The target is the bacterial regulatory protein RecX: MREIKAKIDNPLSELISDDIFDLLDSHGLIDDKAVRDYQIRKKFKQLRSGKLSAGDAIDAIRAEYPYLQFDTIRKIVYQISK

The starting antibody Fv, numbered sequentially along each chain, is: VH: EVQLLESGGDLIQPGGSLRLSCAASGVTIRDYYMSWVRQAPGKGLEWVSIIYLSGDTDYADSVKGRFTISRDNSKNTLYLQMHSLRAEDTAVYYCARGKISVTMDVWGKGTTVTVSS VL: DIVMTQSPSFLSASVGDRVTITCRASQGISDDLAWYQQKPGKAPKLLIQAFDFLQSGVPSRFSGSGSGTEFTLTISSLQPEDFATYYCQQDDSPPFTFGQGTKVEIK

Backbone model:
């Protein structure tokens, strides 16, 4: 399996530059839970586009977030409208 | 605001071909699930086809081999190419977007295809 | 193909009534059930996805429940504007089939 770099410290690299992320983070303006939830929704959308069922996509996400319950991830992905 | 506008519906004879278009605004269609759904006069909804984010596609059995879904990102437009049309393809055809899943949270107003001798 | 069967096909009720529409899948679809409302001459409108997640702008009198193969849409107090046809759809696997619809008339 090819190494996926999640290793950039900027988990929002599709939205803002690394410099902007570092600036916001240094001022305590980054909500870690919101960032995690954004990444979970992005992964869910990608996995469903790969034709996984919703259940299988949530199970695949749980491999990356083993401390989250199935229903927790389900709520995260379906409650994206605010 | 997201809007979808279908066009290209027409009266056509059996065996004919037609291409439907769905022009999108307020959304970049490459980033979403895009589907076609049809509704025959006085009947229920029938899912027709989807194009996934990857560009992969799926079709209802009733249209497989005859219809092709595609998109043109430079025009932000979804297409449904229909061949070998039959009377039972007569319907209003809706274009629809799925934001997070294949469920369709934005719909166009529909375009009418009538297949009649 | 997963066959989605709605019951009843037609329903007549009074304003203020509690209305329940049932959708049954021919095989398990987990939580992958959506409900749509369609008024005459209009495109469908998504009400609920993942069986119980209400879409923004949808009145709270609408709710969904169920799991596996049996799902329900409930309107807790029917209003005149709820006159419409309601469709379920499974989004578990393609083809993403719809139920045949339930027409609700208000008396």
């Amino acid at each position: 399996m090819r190494e996926i770099k999640a290793k950039i410290d900027n988990p929002l690299s599709e939205l803002i530059s690394d410099d902007i992320f570092d600036l916001l983070d240094s001022h305590g303006l980054i909500d870690d839970k919101a960032v995690r939830d954004y990444q979970i929704r992005k992964k869910f959308k990608q996995l469903r586009s790969g034709k996984l069922s919703a259940g299988d996509a949530i199970d695949a996400i749980r491999a990356e977030y083993p401390y989250l319950q199935f229903d927790t991830i389900r709520k995260i992905v379906y409650q994206i409208s605010k | 605001e997201v809007q979808l506008l279908e066009s290209g519906g027409d009266l056509i004879q059996p065996g004919g071909s037609l291409r439907l278009s769905c022009a999108a605004s307020g959304v970049t269609i490459r980033d979403y699930y895009m589907s076609w759904v049809r509704q025959a006069p006085g009947k229920g909804l029938e899912w027709v086809s989807i194009i996934y984010l990857s560009g992969d596609t799926d079709y209802a059995d009733s249209v497989k081999g005859r219809f092709t879904i595609s998109r043109d990102n430079s025009k932000n437009t979804l297409y449904l190419q229909m061949h070998s049309l039959r009377a039972e393809d007569t319907a209003v055809y809706y274009c629809a977007r799925g934001k997070i899943s294949v469920t369709m949270d934005v719909w166009g107003k529909g375009t009418t295809v009538t297949v009649s001798s | 193909d997963i066959v989605m069967t709605q019951s009843p096909s037609f329903l007549s009720a009074s304003v203020g009534d509690r209305v329940t529409i049932t959708c049954r899948a021919s095989q398990g679809i987990s939580d992958d059930l959506a409900w749509y409302q369609q008024k005459p001459g209009k495109a469908p409108k998504l009400l609920i996805q993942a069986f119980d997640f209400l879409q923004s702008g949808v009145p709270s009198r609408f709710s969904g429940s169920g799991s596996g193969t049996e799902f329900t849409l409930t309107i807790s107090s029917l209003q005149p504007e709820d006159f419409a046809t309601y469709y379920c759809q499974q989004d578990d696997s393609p083809p993403f089939t719809f139920g045949q619809g339930t027409k609700v008339e208000i008396k």

All structures and binding changes here are computed rather than measured, and reflect how a structure prediction model rates each variant's interface.

Q: What does heavy-chain Lys99Val + Ser101Thr, in CDR-H3, do to the starting design?

A: The pair is predicted to be neutral. The model cannot place the starting design on RecX with any certainty. In the variant, Val99 grazes target Lys45 and Thr101 hydrogen bonds to target Arg48, but these contacts bring no clear gain. The starting design remains the parent sequence, the best so far, on which the next step is made.

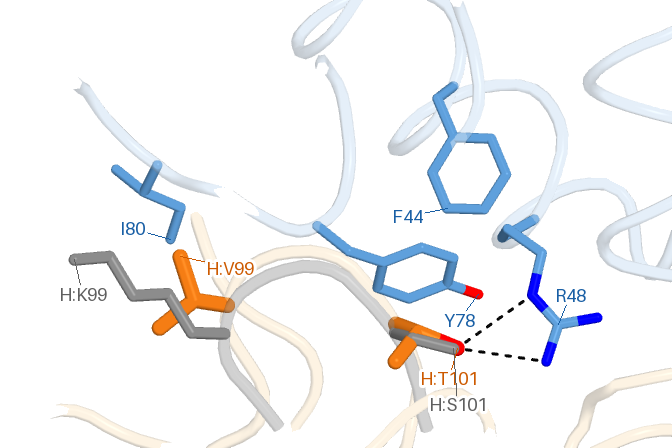
Heavy-chain Lys99Val + Ser101Thr is shown with target Phe44, Arg48, Tyr78 and Ile80, with old side chains in gray, new ones in orange and target residues in blue. In every panel, a dashed line is a polar contact in that particular model; only those that persist from model to model count as bonds in the text.

Q: What happens with heavy-chain Asp31Ala + light-chain Phe53Asp?

A: Computed binding goes down, and the pair is dropped. CDR-H1 loses a negative charge, while CDR-L2 trades an aromatic ring for one. Neither version has a dependable pose, so no contact explains the result.

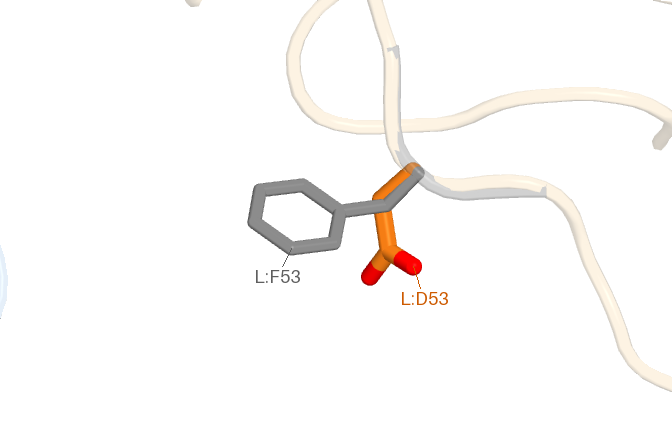
Light-chain Phe53Asp is shown with the old binder laid onto the new pose and no target residue close enough to draw.

Q: How does light-chain Phe53Tyr fare?

A: It is predicted to be deleterious and is set aside. This CDR-L2 mutation keeps the ring and adds only a hydroxyl, but the pose is still too uncertain to show why that matters.

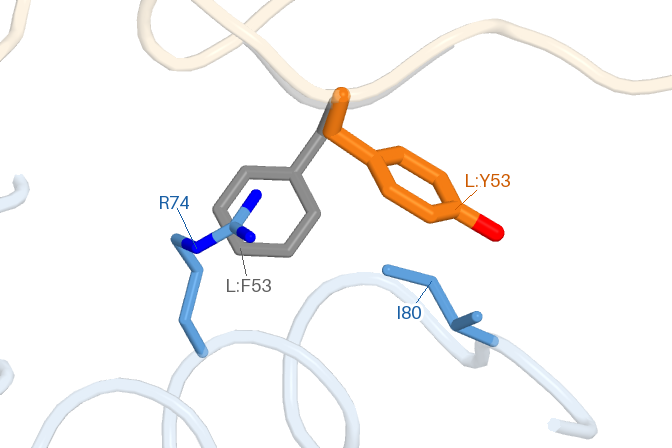
Light-chain Phe53Tyr is shown with target Arg74 and Ile80, the old binder laid onto the new pose.

Q: What is the effect of heavy-chain Lys99Arg?

A: The mutation is predicted to be tolerated, without a gain, so the parent sequence stands. CDR-H3 keeps a long, positive side chain, and the antibody's placement remains unresolved.

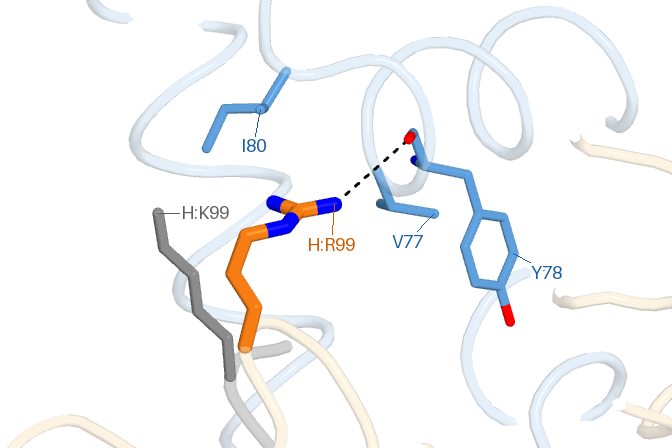
Heavy-chain Lys99Arg is shown with target Val77, Tyr78 and Ile80.

Q: What follows from light-chain Asp92Asn, in CDR-L3?

A: It is predicted to boost binding, and the variant becomes the parent sequence. Where there was no reliable pose, Asn92 now lies at the edge of the interface, brushing target Arg48 and Ser53. The mutation removes a charge while keeping nearly the same shape, though such faint contacts do not explain the benefit.

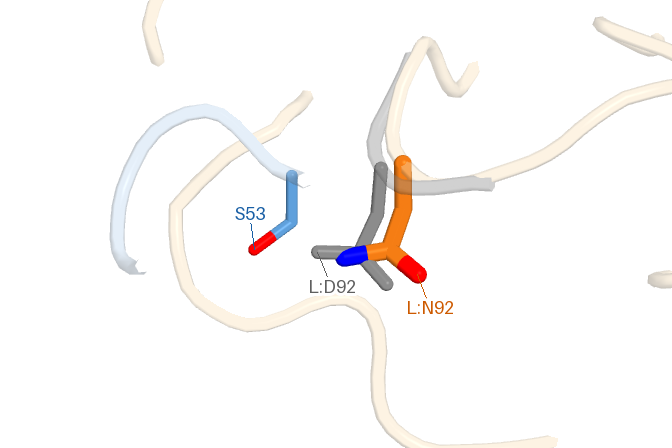
Light-chain Asp92Asn is shown with target Ser53.

Q: How does heavy-chain Val102Pro compare?

A: It is superior by the score and is carried forward. Like the valine, Pro102 makes only glancing contact with target Arg48. The differences lie nearby in CDR-H3, where Ile100 gains packing against target Tyr78 and Ser101 loses its hydrogen bond to Arg48. Proline restricts the backbone, so it may hold the loop in a shape that presents Ile100 better.

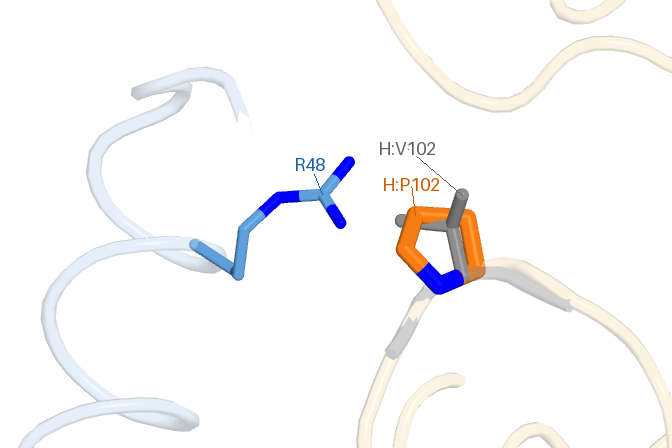
Heavy-chain Val102Pro is shown with target Arg48.

Q: What does heavy-chain Tyr52Asp do in CDR-H2?

A: It is predicted to be severely damaging and is discarded. Tyr52 rests against target Ser49 and Lys51, where a helix gives way to a loop, whereas Asp52 offers just a hydrogen bond to Ser49. The heavy chain also loses the Leu53 backbone hydrogen bond to Ser49 and the Asp56 salt bridge with Lys51. The ring probably seats the whole CDR, which a short acid cannot do even with a lysine nearby.

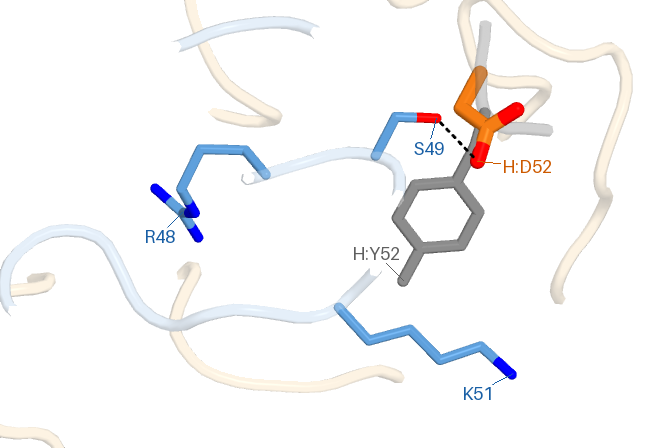
Heavy-chain Tyr52Asp is shown with target Arg48, Ser49 and Lys51.

Q: What comes of heavy-chain Tyr33Asn, in CDR-H1?

A: Computed binding goes down, so Tyr33 stays. The tyrosine lies against target Arg48 and Ser49 and hydrogen bonds to the backbone of target Lys45 and Ser49. Asn33 manages only a hydrogen bond to Ser49. Heavy-chain Pro102 gains packing on Arg48, but Leu53 loses its backbone bond to Ser49. Asparagine seems too small to cover this stretch of helix.

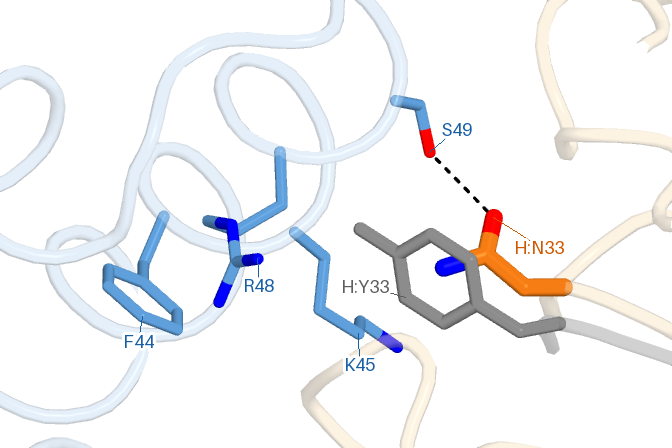
Heavy-chain Tyr33Asn is shown with target Phe44, Lys45, Arg48 and Ser49.

Q: What is the outcome of heavy-chain Lys99Tyr + light-chain Asp31Glu?

A: The pair is predicted to be advantageous, and both mutations enter the parent sequence. Lys99 only skims target Lys45 and Ile80, while Tyr99 packs against both. In CDR-L1, Glu31 preserves the aspartate's packing and salt bridge with target Arg74. Heavy-chain Ile100 gains contact with target Val77, and heavy-chain Asp31 loses a backbone hydrogen bond to Lys45. An uncharged ring plausibly suits the lysine's hydrocarbon stem and the isoleucine, but this step cannot divide the credit between the mutations.

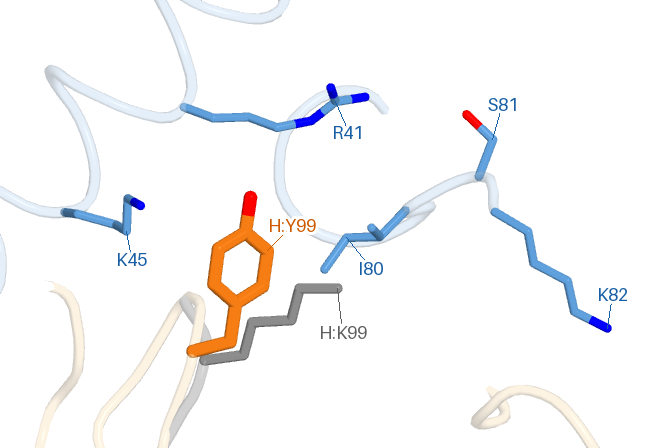
Heavy-chain Lys99Tyr is shown with target Arg41, Lys45, Ile80, Ser81 and Lys82.

Q: Does heavy-chain Leu53His + light-chain Ser56Asp change anything?

A: The combination is predicted to be neutral and is not adopted. In CDR-H2, His53 reproduces the leucine's packing on target Lys45 and its backbone hydrogen bond to target Ser49. In CDR-L2, Ser56 has no lasting contact, and Asp56 just reaches target Ser81. The main interactions are essentially unchanged.

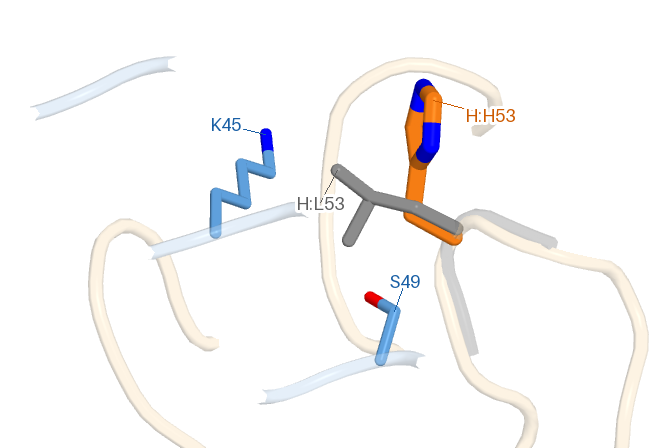
Heavy-chain Leu53His is shown with target Lys45 and Ser49.

Q: Where does heavy-chain Tyr52Gln + light-chain Ala50Asp lead?

A: Computed binding falls sharply, and the parent sequence is retained. Before the change, Tyr52 packs against target Ser49 and Lys51, while Ala50 in CDR-L2 sits against target Tyr78 and hydrogen bonds through its backbone to target Arg74. Afterwards the model finds no convincing pose. Losing the ring, crowding a charge against Tyr78, or both could be responsible.

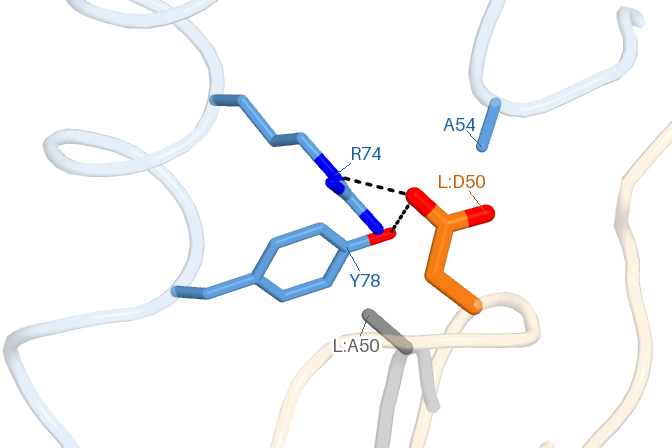
Light-chain Ala50Asp is shown with target Ala54, Arg74 and Tyr78.

Q: How does heavy-chain Leu53Ser + light-chain Asp91Ser perform?

A: It is inferior by the score and is not kept. Heavy-chain Ser53 hydrogen bonds to target Ser49 but lacks the leucine's packing on target Lys45. In CDR-L3, Ser91 retains the aspartate's backbone hydrogen bond to target Arg48 but cannot form its salt bridge. Each serine gives up a side-chain interaction, and either loss may matter.

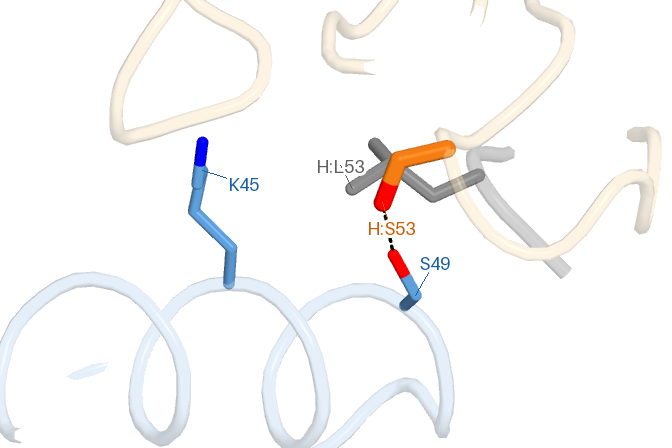
Heavy-chain Leu53Ser is shown with target Lys45 and Ser49.

Q: What about heavy-chain Tyr52Trp?

A: It is predicted to be tolerated, with no advantage, so Tyr52 remains. The larger ring packs on target Arg48 and Ser49 instead of Ser49 and Lys51. Heavy-chain Tyr33 loses its packing on Arg48, and Leu53 its packing on target Lys45. Set beside the aspartate result, this suggests that the position needs a broad aromatic surface more than tyrosine in particular.

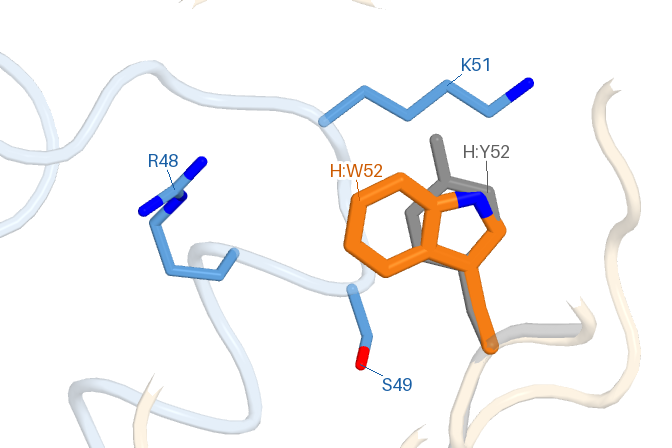
Heavy-chain Tyr52Trp is shown with target Arg48, Ser49 and Lys51.

Q: What results from heavy-chain Tyr52Asp + light-chain Asp32Asn?

A: The pair is predicted to diminish binding greatly and is dropped. In the parent sequence, Tyr52 packs on target Ser49 and Lys51, and Asp32 in CDR-L1 lightly touches target Ser53 and Ala54. The variant has no trustworthy pose. Tyr52Asp alone caused a large computed loss in an earlier parent, so it may account for much of this one.

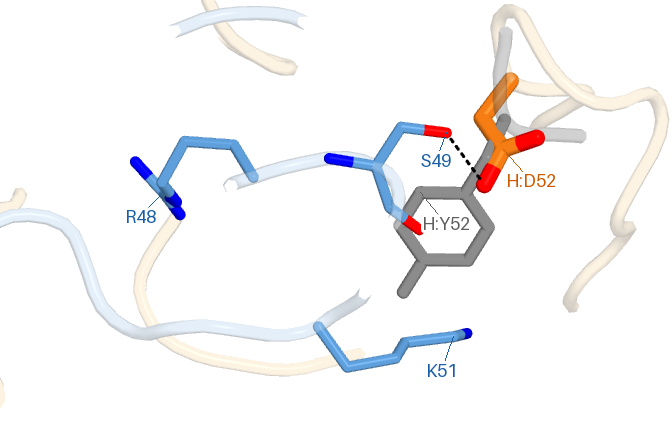
Heavy-chain Tyr52Asp is shown with target Arg48, Ser49 and Lys51.

Q: How does heavy-chain Ile100Glu + light-chain Asp91Ser turn out?

A: It is predicted to be strongly deleterious, and neither mutation is retained. Ile100 nestles among target Arg41, Phe44, Lys45, Val77, Tyr78 and Ile80, whereas Glu100 packs only on Phe44 and Tyr78. Ser91 again keeps the backbone bond to target Arg48 without the salt bridge. Heavy-chain Tyr33 gains packing on Lys45 and Leu53 on target Ser49, while Tyr99 loses its packing on Lys45. A carboxylate probably suits this largely hydrophobic patch poorly despite the basic residues around it, although its effect is not isolated.

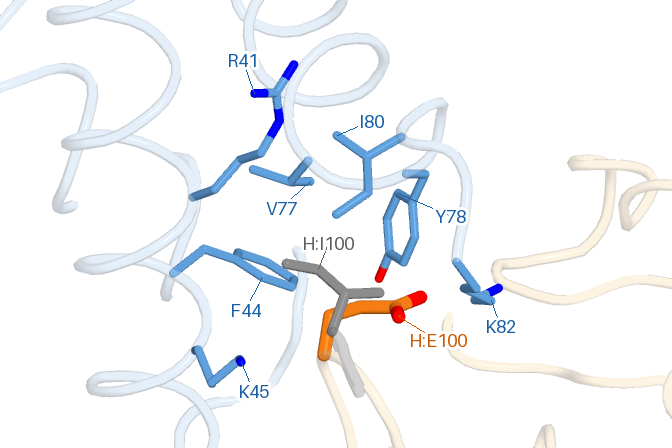
Heavy-chain Ile100Glu is shown with target Arg41, Phe44, Lys45, Val77, Tyr78, Ile80 and Lys82.

Q: What does heavy-chain Tyr32Asn + Tyr33Phe do in CDR-H1?

A: Computed binding goes up, and this variant becomes the parent sequence. Position 32 makes no persistent target contact either way. Phe33 gives up the tyrosine's hydrogen bond to the backbone of target Lys45, but packs against that residue as well as Arg48 and Ser49. Heavy-chain Asp31 and Tyr99 gain backbone hydrogen bonds to Lys45, though Tyr99 stops packing on it. Together with Tyr33Asn, this suggests that the ring matters more than the hydroxyl, but Asn32 may also contribute indirectly.

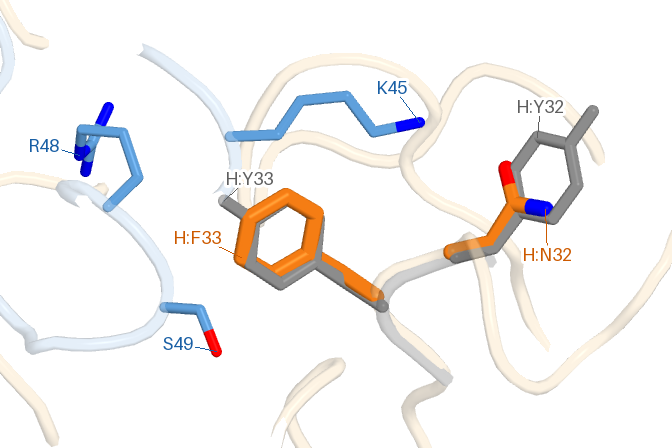
Heavy-chain Tyr32Asn + Tyr33Phe is shown with target Lys45, Arg48 and Ser49.

Q: What does light-chain Asp32Asn do on its own?

A: It is predicted to be damaging, so Asp32 stays. In this parent sequence, the aspartate hydrogen bonds to the backbone of target Ala54. Asn32 loses that bond and only brushes target Arg48, Ser53, Ala54 and Tyr78. A carboxylate is probably the better partner for a backbone NH at the start of a helix.

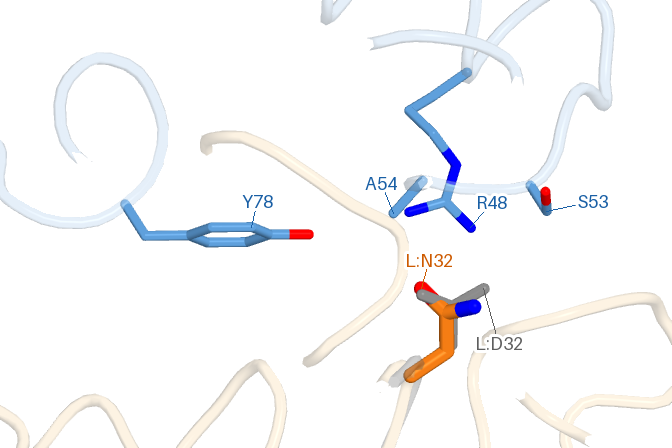
Light-chain Asp32Asn is shown with target Arg48, Ser53, Ala54 and Tyr78.

The best design overall carries heavy-chain Tyr32Asn + Tyr33Phe + Lys99Tyr + Val102Pro and light-chain Asp31Glu + Asp92Asn. It is far superior to the start by the score, and its predicted interface is confident.

Its sequence is: VH: EVQLLESGGDLIQPGGSLRLSCAASGVTIRDNFMSWVRQAPGKGLEWVSIIYLSGDTDYADSVKGRFTISRDNSKNTLYLQMHSLRAEDTAVYYCARGYISPTMDVWGKGTTVTVSS VL: DIVMTQSPSFLSASVGDRVTITCRASQGISEDLAWYQQKPGKAPKLLIQAFDFLQSGVPSRFSGSGSGTEFTLTISSLQPEDFATYYCQQDNSPPFTFGQGTKVEIK

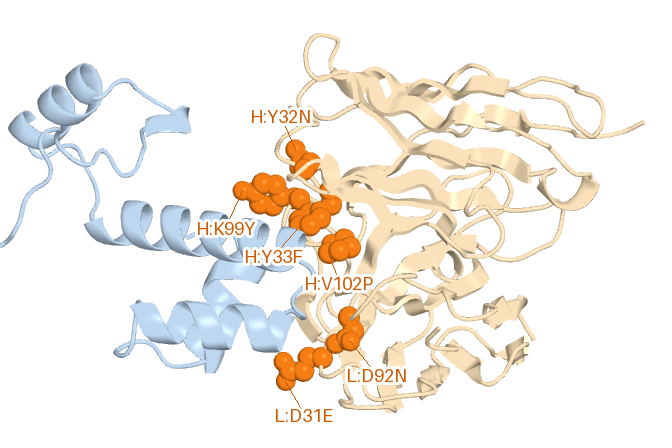
The whole final complex is shown with the target in pale blue, the binder in pale orange and side chains that differ from the start as orange spheres.

For RecX, the predictions favor hydrophobic and aromatic packing against its helices. Heavy-chain Ile100 fills the patch around target Phe44, Val77 and Tyr78, with Tyr99 against target Ile80 and Pro102 possibly shaping the loop. Heavy-chain positions 33 and 52 want rings over target Lys45 to Lys51, and leucine or histidine at 53 covers Lys45. Light-chain Ala50, Phe51 and Phe53 pack along the helix bearing target Arg74 and Tyr78.

Acids belong where they have a defined partner. In the model, heavy-chain Asp56 and Asp58 pair with target Lys51, light-chain Glu31 and Asp52 with Arg74, and light-chain Asp91 with Arg48, while light-chain Asp32 meets the Ala54 backbone. Negative charge is not favored everywhere, since light-chain position 92 does better as asparagine. Above all, the predictions argue against replacing the heavy-chain rings at 33 and 52 with small polar residues. On the weaker evidence of paired mutations, they also discourage acids at heavy-chain 100 and light-chain 50, and serine at heavy-chain 53 and light-chain 91.